# Side-chain swaps in a minibinder against a Runella FecR domain protein

The starting design is an 84-residue helical minibinder that rests mainly on its third helix. Its target is a FecR domain-containing protein from Runella, and the sequence shown may be one domain of that protein. All structures and binding effects described here are model predictions, not experimental findings.

Target sequence: MKAVSLFLVVQLFIYSVKAQDFFKVKAGEEPKKAIPATLQYLHPQFQTGKVVFLNGTTSVAQLNYNLLLSEIHFINNNKDTLSLANEQLIKEIFVGSQQFIFDAKYGYLLIEPAPESLIRLGTKQELRVTNVERVGGYQQSLGATSTKSYSSFSNGNASVQKLDPKGDVVFRKYGIHFFIDQNNRCYKTTKSSLHKIFPKYKKQIDSYLQENTIDFQNEKDLNDIIQFCRQFT

Starting design: MSELQRALDELLDVLEEVAEARGEEQLLARVRAFQQAVREYGDPDDDDALIAFSTILRKARLFGGRISDAELDRRFERVEAAIS

Modelled complex:
């Protein structure tokens, strides 16, 4: 009984420690080598998926999304890990059941599982350097990581930092959300973007926003306004 | 071309020269892809340009930031200043 109880406690502690969403890279270490693969990649293992090109052809491969480099990787016949090239020719990528699109301005976006005829939520996720990590970062699970808010890092000007600094730096998962229309066009999450997507329904959108507080950086609030707007399609 | 787009293009030109001189073939291929992306970026909104070019700058740092070169360091600093 005591040995079994100790074993269970140790197993739970070890598992909890491994589920963190950040990593400290020591001075002089190369981030690509120092950061564990389980934190660098969206999925713990490469998954069978496919790349669908604009010309309608497809390629099947073992695929994953690298959060540090913000790119889709595949494993070639020599077991090398390579990045996708010619991204402008790509219509969409499926990593297992997860859909990605490539946008010329925003890069790879993970698209929520919903019909293409509907407005959808897209998410750009990446590892970024942060100056300070609050205790709250330790509360996020690896598999369900969603940065509570896109901090000043989401405005772009604070997201650019030296990646080969003289001291230790902390990498953390961050996400930026986008509205995705029925033609896979990507929009920043703003009222103005909703007006561009639904020009005939501006008054209805404005009335909804007057009656409902929407934080356009909060995923739940974005899902609420997206669900409301789905009546327009 | 915006000031940021120009600064990033100039950084990538220096990085290309350094990568070629040092025989860094994988870096060189990535830099040329970055150059194409920056040069093909049309008439960008400043906000959209900031997101797109910030990603390219971060990747250039990850692949090229280990190279000890004073001119390269100055070019990185110029782009970082143009973004802030």
């Amino acid at each position: 009984m005591k040995a079994v109880s100790l074993f269970l406690v140790v197993q739970l502690f070890i598992y909890s420690v491994k589920a963190q969403d950040f990593f400290k890279v020591k001075a002089g270490e190369e981030p690509k080598k120092a950061i564990p693969a389980t934190l660098q990649y969206l999925h713990p293992q490469f998954q069978t998926g496919k790349v669908v090109f604009l010309n309608g052809t497809t390629s099947v491969a073992q695929l994953n999304y690298n959060l540090l480099l913000s790119e889709i990787h595949f494993i070639n016949n020599n077991k090398d890990t390579l990045s996708l090239a010619n991204e402008q020719l790509i219509k969409e990528i499926f990593v297992g059941s997860q859909q990605f699109i490539f946008d010329a301005k925003y890069g790879y976006l993970l698209i929520e599982p919903a019909p293409e005829s509907l407005i959808r939520l897209g998410t750009k996720q990446e590892l970024r350097v942060t100056n300070v990590e609050r205790v709250g970062g330790y509360q996020q699970s690896l598999g369900a990581t969603s940065t509570k808010s896109y901090s000043s890092f989401s405005n772009g000007n604070a997201s650019v930092q030296k990646l080969d600094p003289k001291g230790d730096v902390v990498f953390r998962k961050y996400g930026i959300h986008f509205f995705i229309d029925q033609n896979n066009r990507c929009y920043k999450t703003t009222k103005s973007s909703l007006h561009k997507i639904f020009p005939k329904y501006k008054k209805q959108i404005d009335s909804y926003l007057q009656e409902n507080t929407i934080d356009f950086q909060n995923e739940k609030d974005l899902n609420d306004i997206i669900q409301f707007c789905r009546q327009f399609t | 071309m915006s000031e940021l787009q120009r600064a990033l293009d100039e950084l990538l030109d220096v990085l290309e020269e350094v990568a070629e001189a040092r025989g860094e073939e994988q870096l060189l291929a990535r830099v040329r892809a970055f150059q194409q992306a920056v040069r093909e970026y049309g008439d960008p909104d400043d906000d959209d340009a900031l997101i797109a070019f910030s990603t390219i700058l971060r990747k250039a740092r990850l692949f090229g930031g280990r190279i000890s070169d004073a001119e390269l360091d100055r070019r990185f600093e110029r782009v970082e200043a143009a973004i802030s």

At one end of helix 3, binder D48, I51 and A52 lie against target K105 and Y106, joined by Y41 from helix 2. At the other end, binder L62 and F63 cover a hydrophobic patch around target L69. Salt bridges link binder R30 and K59 to target E71, binder R58 to target E126, and binder R66 to target E30.

Each step makes one or more swaps in the working design, meaning the best design so far, and is compared with it.

## 1. K59→M

Carrying K59→M, the binder is predicted to bind less well than the working design. Binder K59 lies along target L69 and forms a salt bridge with target E71, whereas the variant has no reliable modelled position on the target. Methionine offers a similar greasy stem but no charge, so the lost pairing with E71 is a plausible cause. The swap is dropped.

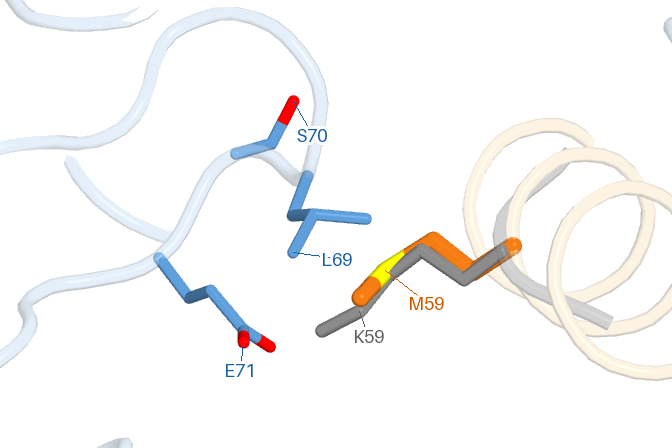
K59→M near target L69, S70 and E71, overlaid on the earlier pose, with the old side chain gray, the new one orange and target residues blue. Each close-up shows one of several predicted models, with close polar atoms joined by dashes; a bond that most other predictions lack is treated as absent in the text.

## 2. Q36→L + L50→S + I51→M

With Q36→L + L50→S + I51→M, predicted affinity goes down. In the working design, binder Q36 on helix 2 has no consistent partner, while L50 and I51 on helix 3 touch target G156 and Y106, respectively. The variant cannot be placed with confidence. Replacing a rigid, branched isoleucine with flexible methionine may loosen the fit against the tyrosine ring, but the swaps cannot be judged separately. None is kept.

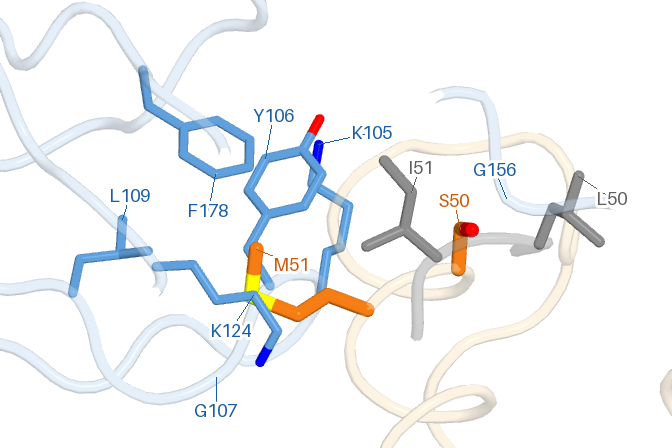
L50→S + I51→M overlaid on the earlier pose, near target K105, Y106 and G156.

## 3. F63→M

The predicted effect of F63→M on binding is negative. Binder F63, near the end of helix 3, sits against target L69, and with methionine there the binding arrangement becomes uncertain. Both side chains are hydrophobic, which suggests that shape or rigidity also matters at this patch. F63 stays.

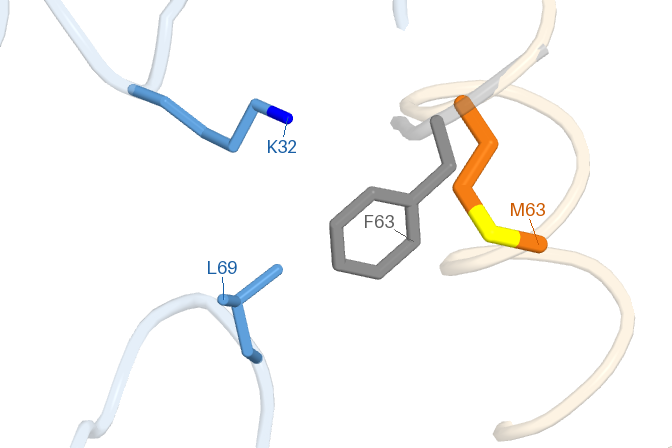
F63→M overlaid on the earlier pose, beside target K32 and L69.

## 4. I51→W + E80→I

Carrying I51→W + E80→I, the binder is expected to bind more weakly than the working design. Binder I51 nestles against target Y106, and binder E80 on helix 4 only grazes target K162. No dependable pose emerges for the variant. Tryptophan may be too bulky beside Y106, and isoleucine removes a negative charge near a lysine; either could contribute. Both swaps are discarded.

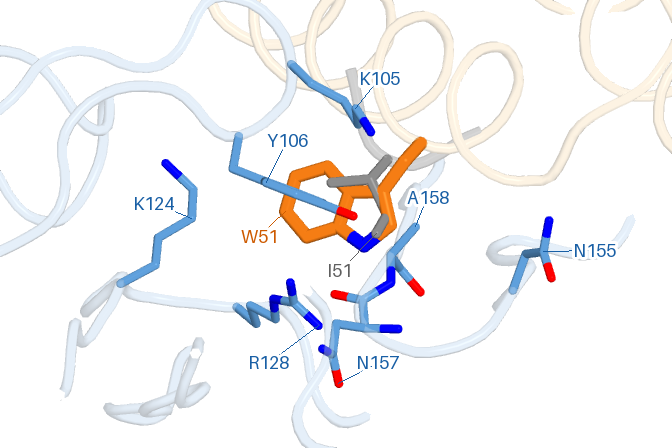
I51→W with target K105, Y106, K124 and R128 among its surroundings.

## 5. L50→V + K59→Y + L62→V

For L50→V + K59→Y + L62→V, computed affinity falls. These helix 3 positions start with L50 against target G156, K59 paired with target E71, and L62 set among target P31, L68, L69 and L163. The variant's placement is unresolved. Valine has less reach than leucine and is less favorable in a helix, while tyrosine gives up the charge at 59, as methionine did in step 1. Any of these could matter, and the working design stands.

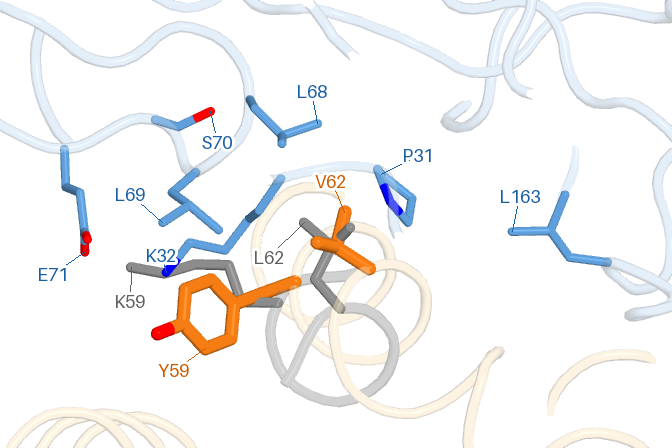
K59→Y + L62→V near target P31, L68, L69, E71 and L163.

## 6. Y41→R + S54→A + T55→F + L57→R

The modelled effect of Y41→R + S54→A + T55→F + L57→R is unfavorable to binding. Before the swaps, binder Y41 leans on target K105, S54 brushes target V160, T55 lightly meets target S70, K124 and E126, and L57 has no regular partner. Afterwards the model finds no convincing pose. Arginine at 41 could be repelled by K105, and phenylalanine at 55 brings a large nonpolar ring to polar surroundings, but no single cause can be identified. The set is dropped.

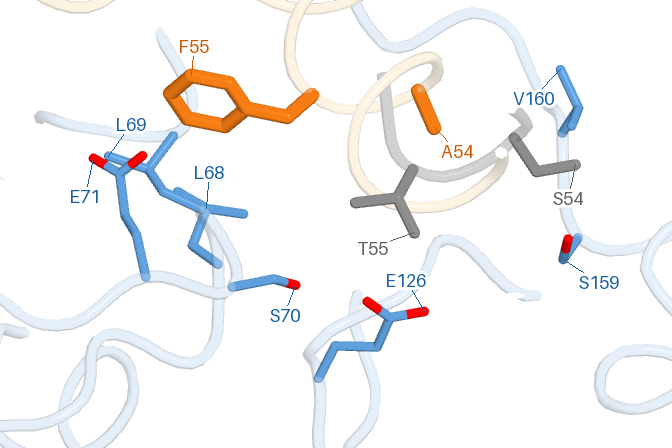
S54→A + T55→F overlaid on the earlier pose, near target S70, E126 and V160.

## 7. A29→R

Carrying A29→R, the binder is predicted to bind better than the working design. Neither alanine nor arginine at this helix 2 position keeps a contact with the target. The pose shifts, however: binder K59 now lies against target E71, binder R66 hydrogen-bonds to the backbone of target E29, and binder R58 loses its hydrogen bond to target S70. The benefit appears indirect, and the contacts do not show how the swap produces it. R29 is carried forward.

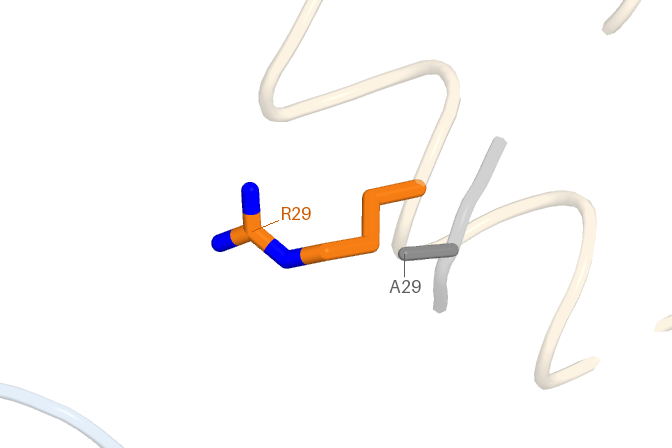
A29→R, with no target residue near enough to be drawn.

## 8. T55→R + F63→L

With T55→R + F63→L, predicted affinity rises sharply. Binder T55 has no lasting contact in the working design, but R55 reaches the backbone of target A104 and K105 and forms hydrogen bonds there. Arginine's length and hydrogen-bond donors suit exposed backbone carbonyls, something the phenylalanine in step 6 could not offer. Binder L63 keeps the contact that F63 makes with target L69 and gives up the one with target K32.

The pose shifts again, restoring the bond from binder R58 to target S70 and easing binder K59 off its packing with target E71. The new backbone bonds are an attractive explanation, although neither swap is tested alone. Both join the working design.

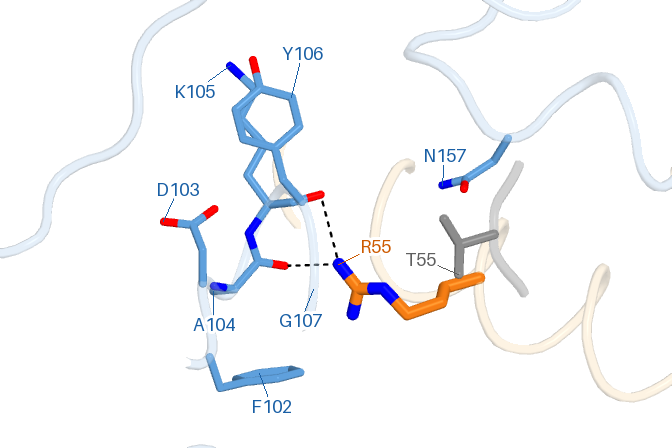
T55→R beside the target segment from F102 to G107, including A104 and K105.

## 9. F34→Y + L50→H + R61→H

The predicted effect of F34→Y + L50→H + R61→H on binding is positive. Binder F34 on helix 2 has no steady partner, whereas Y34 uses its added hydroxyl to hydrogen-bond with target E71. Position 50 goes from a glancing touch on target N155 to no consistent contact, and position 61 moves from target L163 to K162.

Elsewhere, binder R22 gains a salt bridge with target E30, though binder R22 and R30 also come near the like charges of target K33 and K32, respectively. The tyrosine bond may account for some of the gain, but it is not isolated. All three swaps are retained.

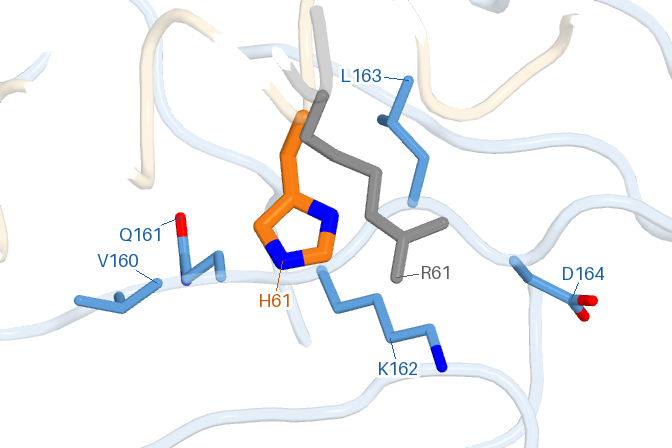
R61→H alongside target V160, Q161, K162, L163 and D164.

## 10. I83→L

Carrying I83→L, the binder is essentially unchanged in predicted binding. Binder I83, at the end of helix 4, touches target F153, while leucine there finds no stable partner. That contact therefore seems to contribute little. The working design keeps I83.

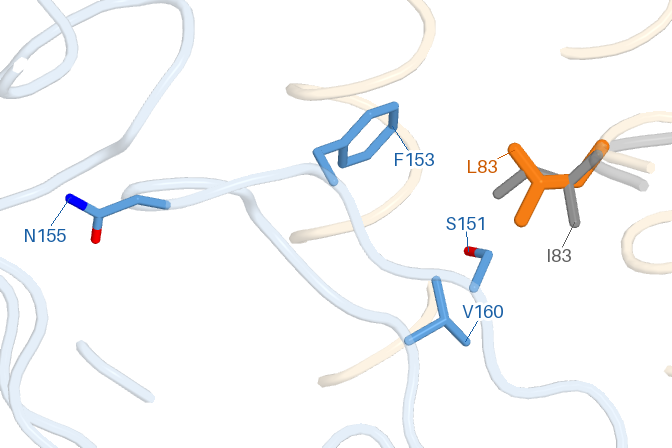
I83→L near target S151, F153, N155 and V160.

## 11. Q26→R + E40→I + P44→M + H61→W

For Q26→R + E40→I + P44→M + H61→W, computed affinity goes up. Binder Q26 only skims target D80 and T81, whereas R26 hydrogen-bonds to the T81 backbone, despite lying near positively charged target K32. Binder E40 and P44 have no regular contacts, but I40 rests on target Q88, and M44, in the loop after helix 2, on target A104. At position 61, tryptophan trades histidine's contact with target K162 for one with L163, a natural partner for a broad ring.

Binder Y41, K59 and L62 also gain packing against target A104, E71 and P31, respectively. Binder R22 loses its salt bridge to target E30, and some like-charge encounters disappear. Wider nonpolar coverage may explain the improvement, which belongs to the set as a whole. All four swaps are carried forward.

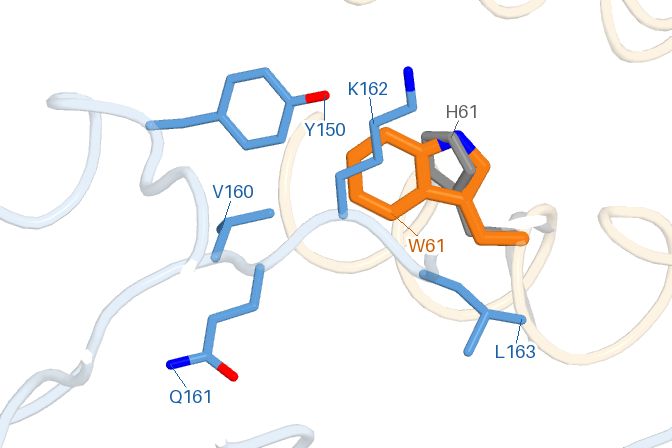
H61→W near target Y150, V160, K162 and L163.

## 12. R58→W + W61→Q

The modelled effect of R58→W + W61→Q on binding is strongly negative. Binder R58 hydrogen-bonds to the backbone of target L68 and L127 and forms a salt bridge with target E126. W58 replaces these with nonpolar contacts to target V129 and F171, while Q61 loses the hold that W61 has on target L163.

The pose moves, binder L62 leaves target F171, and binder R66 loses its bonds to the backbone of target K26 and E29. The new hydrophobic contacts apparently cannot make up for these losses, though the share due to each swap is unknown. Neither is kept.

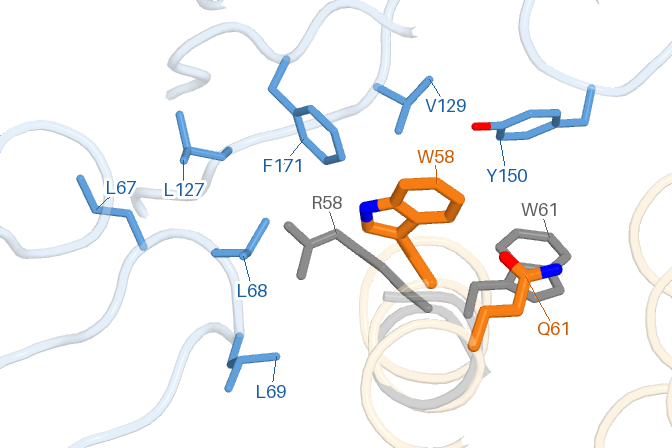
R58→W + W61→Q among target L68, L127, V129, Y150 and F171.

## 13. L57→D

Carrying L57→D, the binder is predicted to bind far less well than the working design. Binder L57 on helix 3, which had no partner at the start, now lies against target Y150. With aspartate, the complex has no trustworthy pose. A short, charged side chain is probably a poor substitute against an aromatic ring, and aspartate also tends to destabilize the middle of a helix. L57 stays.

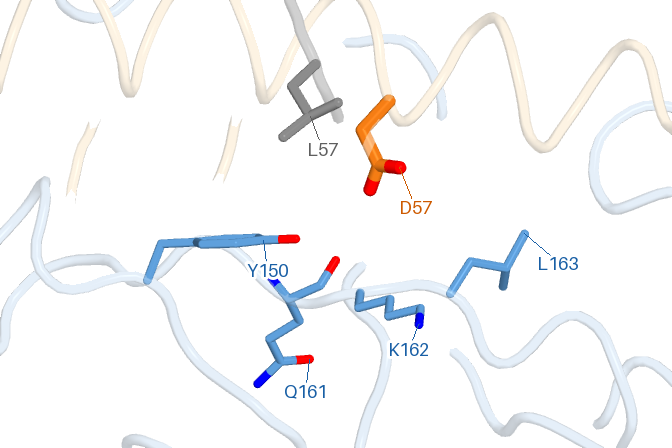
L57→D overlaid on the earlier pose, near target Y150, Q161, K162 and L163.

## 14. Y41→Q

With Y41→Q, predicted affinity drops steeply. Binder Y41 on helix 2 presses against target A104, and the glutamine variant cannot be positioned reliably. The ring may supply a broad, rigid surface that a flexible polar side chain lacks, a reading also consistent with the arginine in step 6. The swap is rejected.

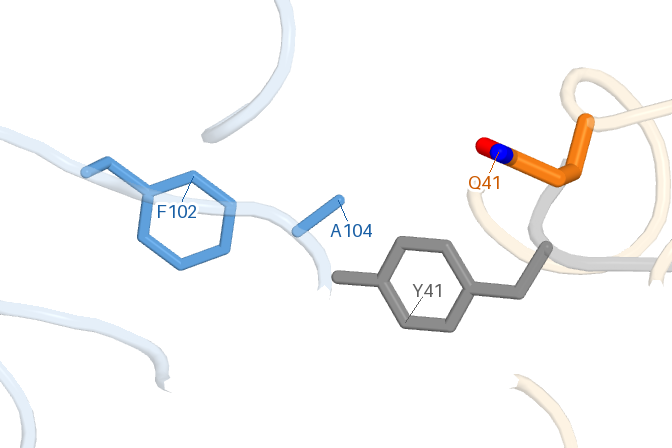
Y41→Q beside target F102 and A104.

## 15. M44→Y

The predicted effect of M44→Y on binding is large and negative. Binder M44 contacts target A104, but Y44 has no persistent partner. Binder Y41 also leaves A104, binder R26 loses its bond to the target T81 backbone, and binder R66 no longer lies against target E30. Binder R58 regains a hydrogen bond to target S70. Flexible methionine may fit this edge in a way that a stiff ring cannot, so that the swap disturbs other contacts too. M44 is retained.

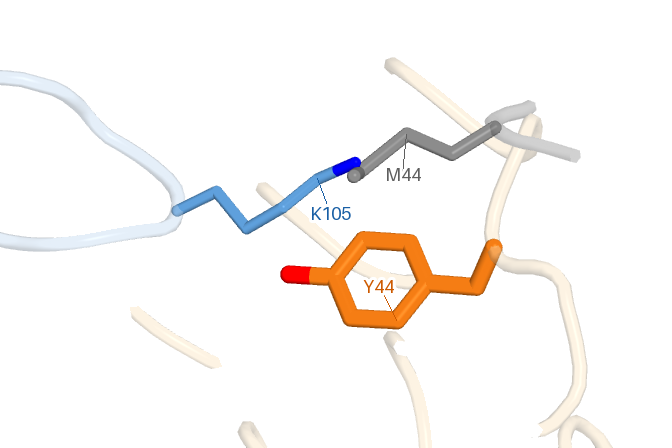
M44→Y near target K105, with the old binder overlaid on the new pose.

## The final design

The best design overall is the one from step 11. It has a confidently modelled interface and is predicted to bind far better than the start, from which it differs by Q26→R + A29→R + F34→Y + E40→I + P44→M + L50→H + T55→R + R61→W + F63→L.

Final design: MSELQRALDELLDVLEEVAEARGEERLLRRVRAYQQAVRIYGDMDDDDAHIAFSRILRKAWLLGGRISDAELDRRFERVEAAIS

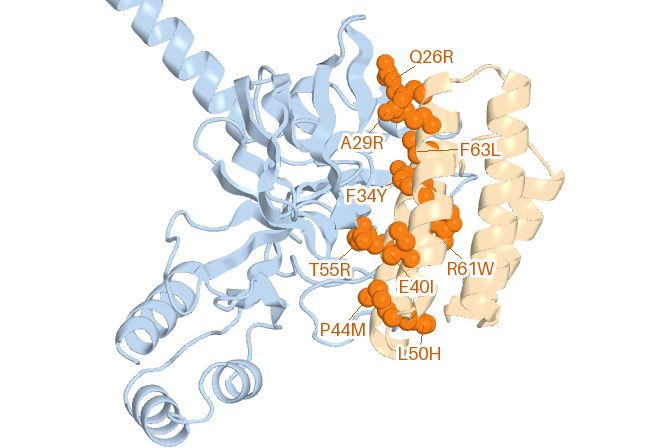
The final complex, with the target pale blue, the binder pale orange and side chains that differ from the start as orange spheres.

## What the predictions favor

The predictions favor a central helix that mixes fitted hydrophobic side chains with long basic ones. On the hydrophobic side, binder I51 meets target Y106 and F153, L57 meets Y150, W61 meets L163, and L62 and L63 cover the patch around L69. Among the basic residues, binder R55 bonds to the backbone of target A104 and K105, R58 pairs with E126 and nearby backbone, and K59 pairs with E71.

Beside that helix, the preferred design covers target A104 with an aromatic ring at binder position 41 and a flexible nonpolar chain at 44. Binder R30 and Y34 add polar contacts to target E71, and R66 holds target loop backbone. Arginine at binder position 29 is favored without a direct contact, while isoleucine and leucine serve about equally at 83.

Single swaps argue against removing the charge at binder position 59 and against aspartate at 57, glutamine at 41, tyrosine at 44 or methionine at 63. Evidence from combined swaps is less certain, but it cautions against replacing I51, shortening L62 or trading the polar bonds of R58 for hydrophobic bulk.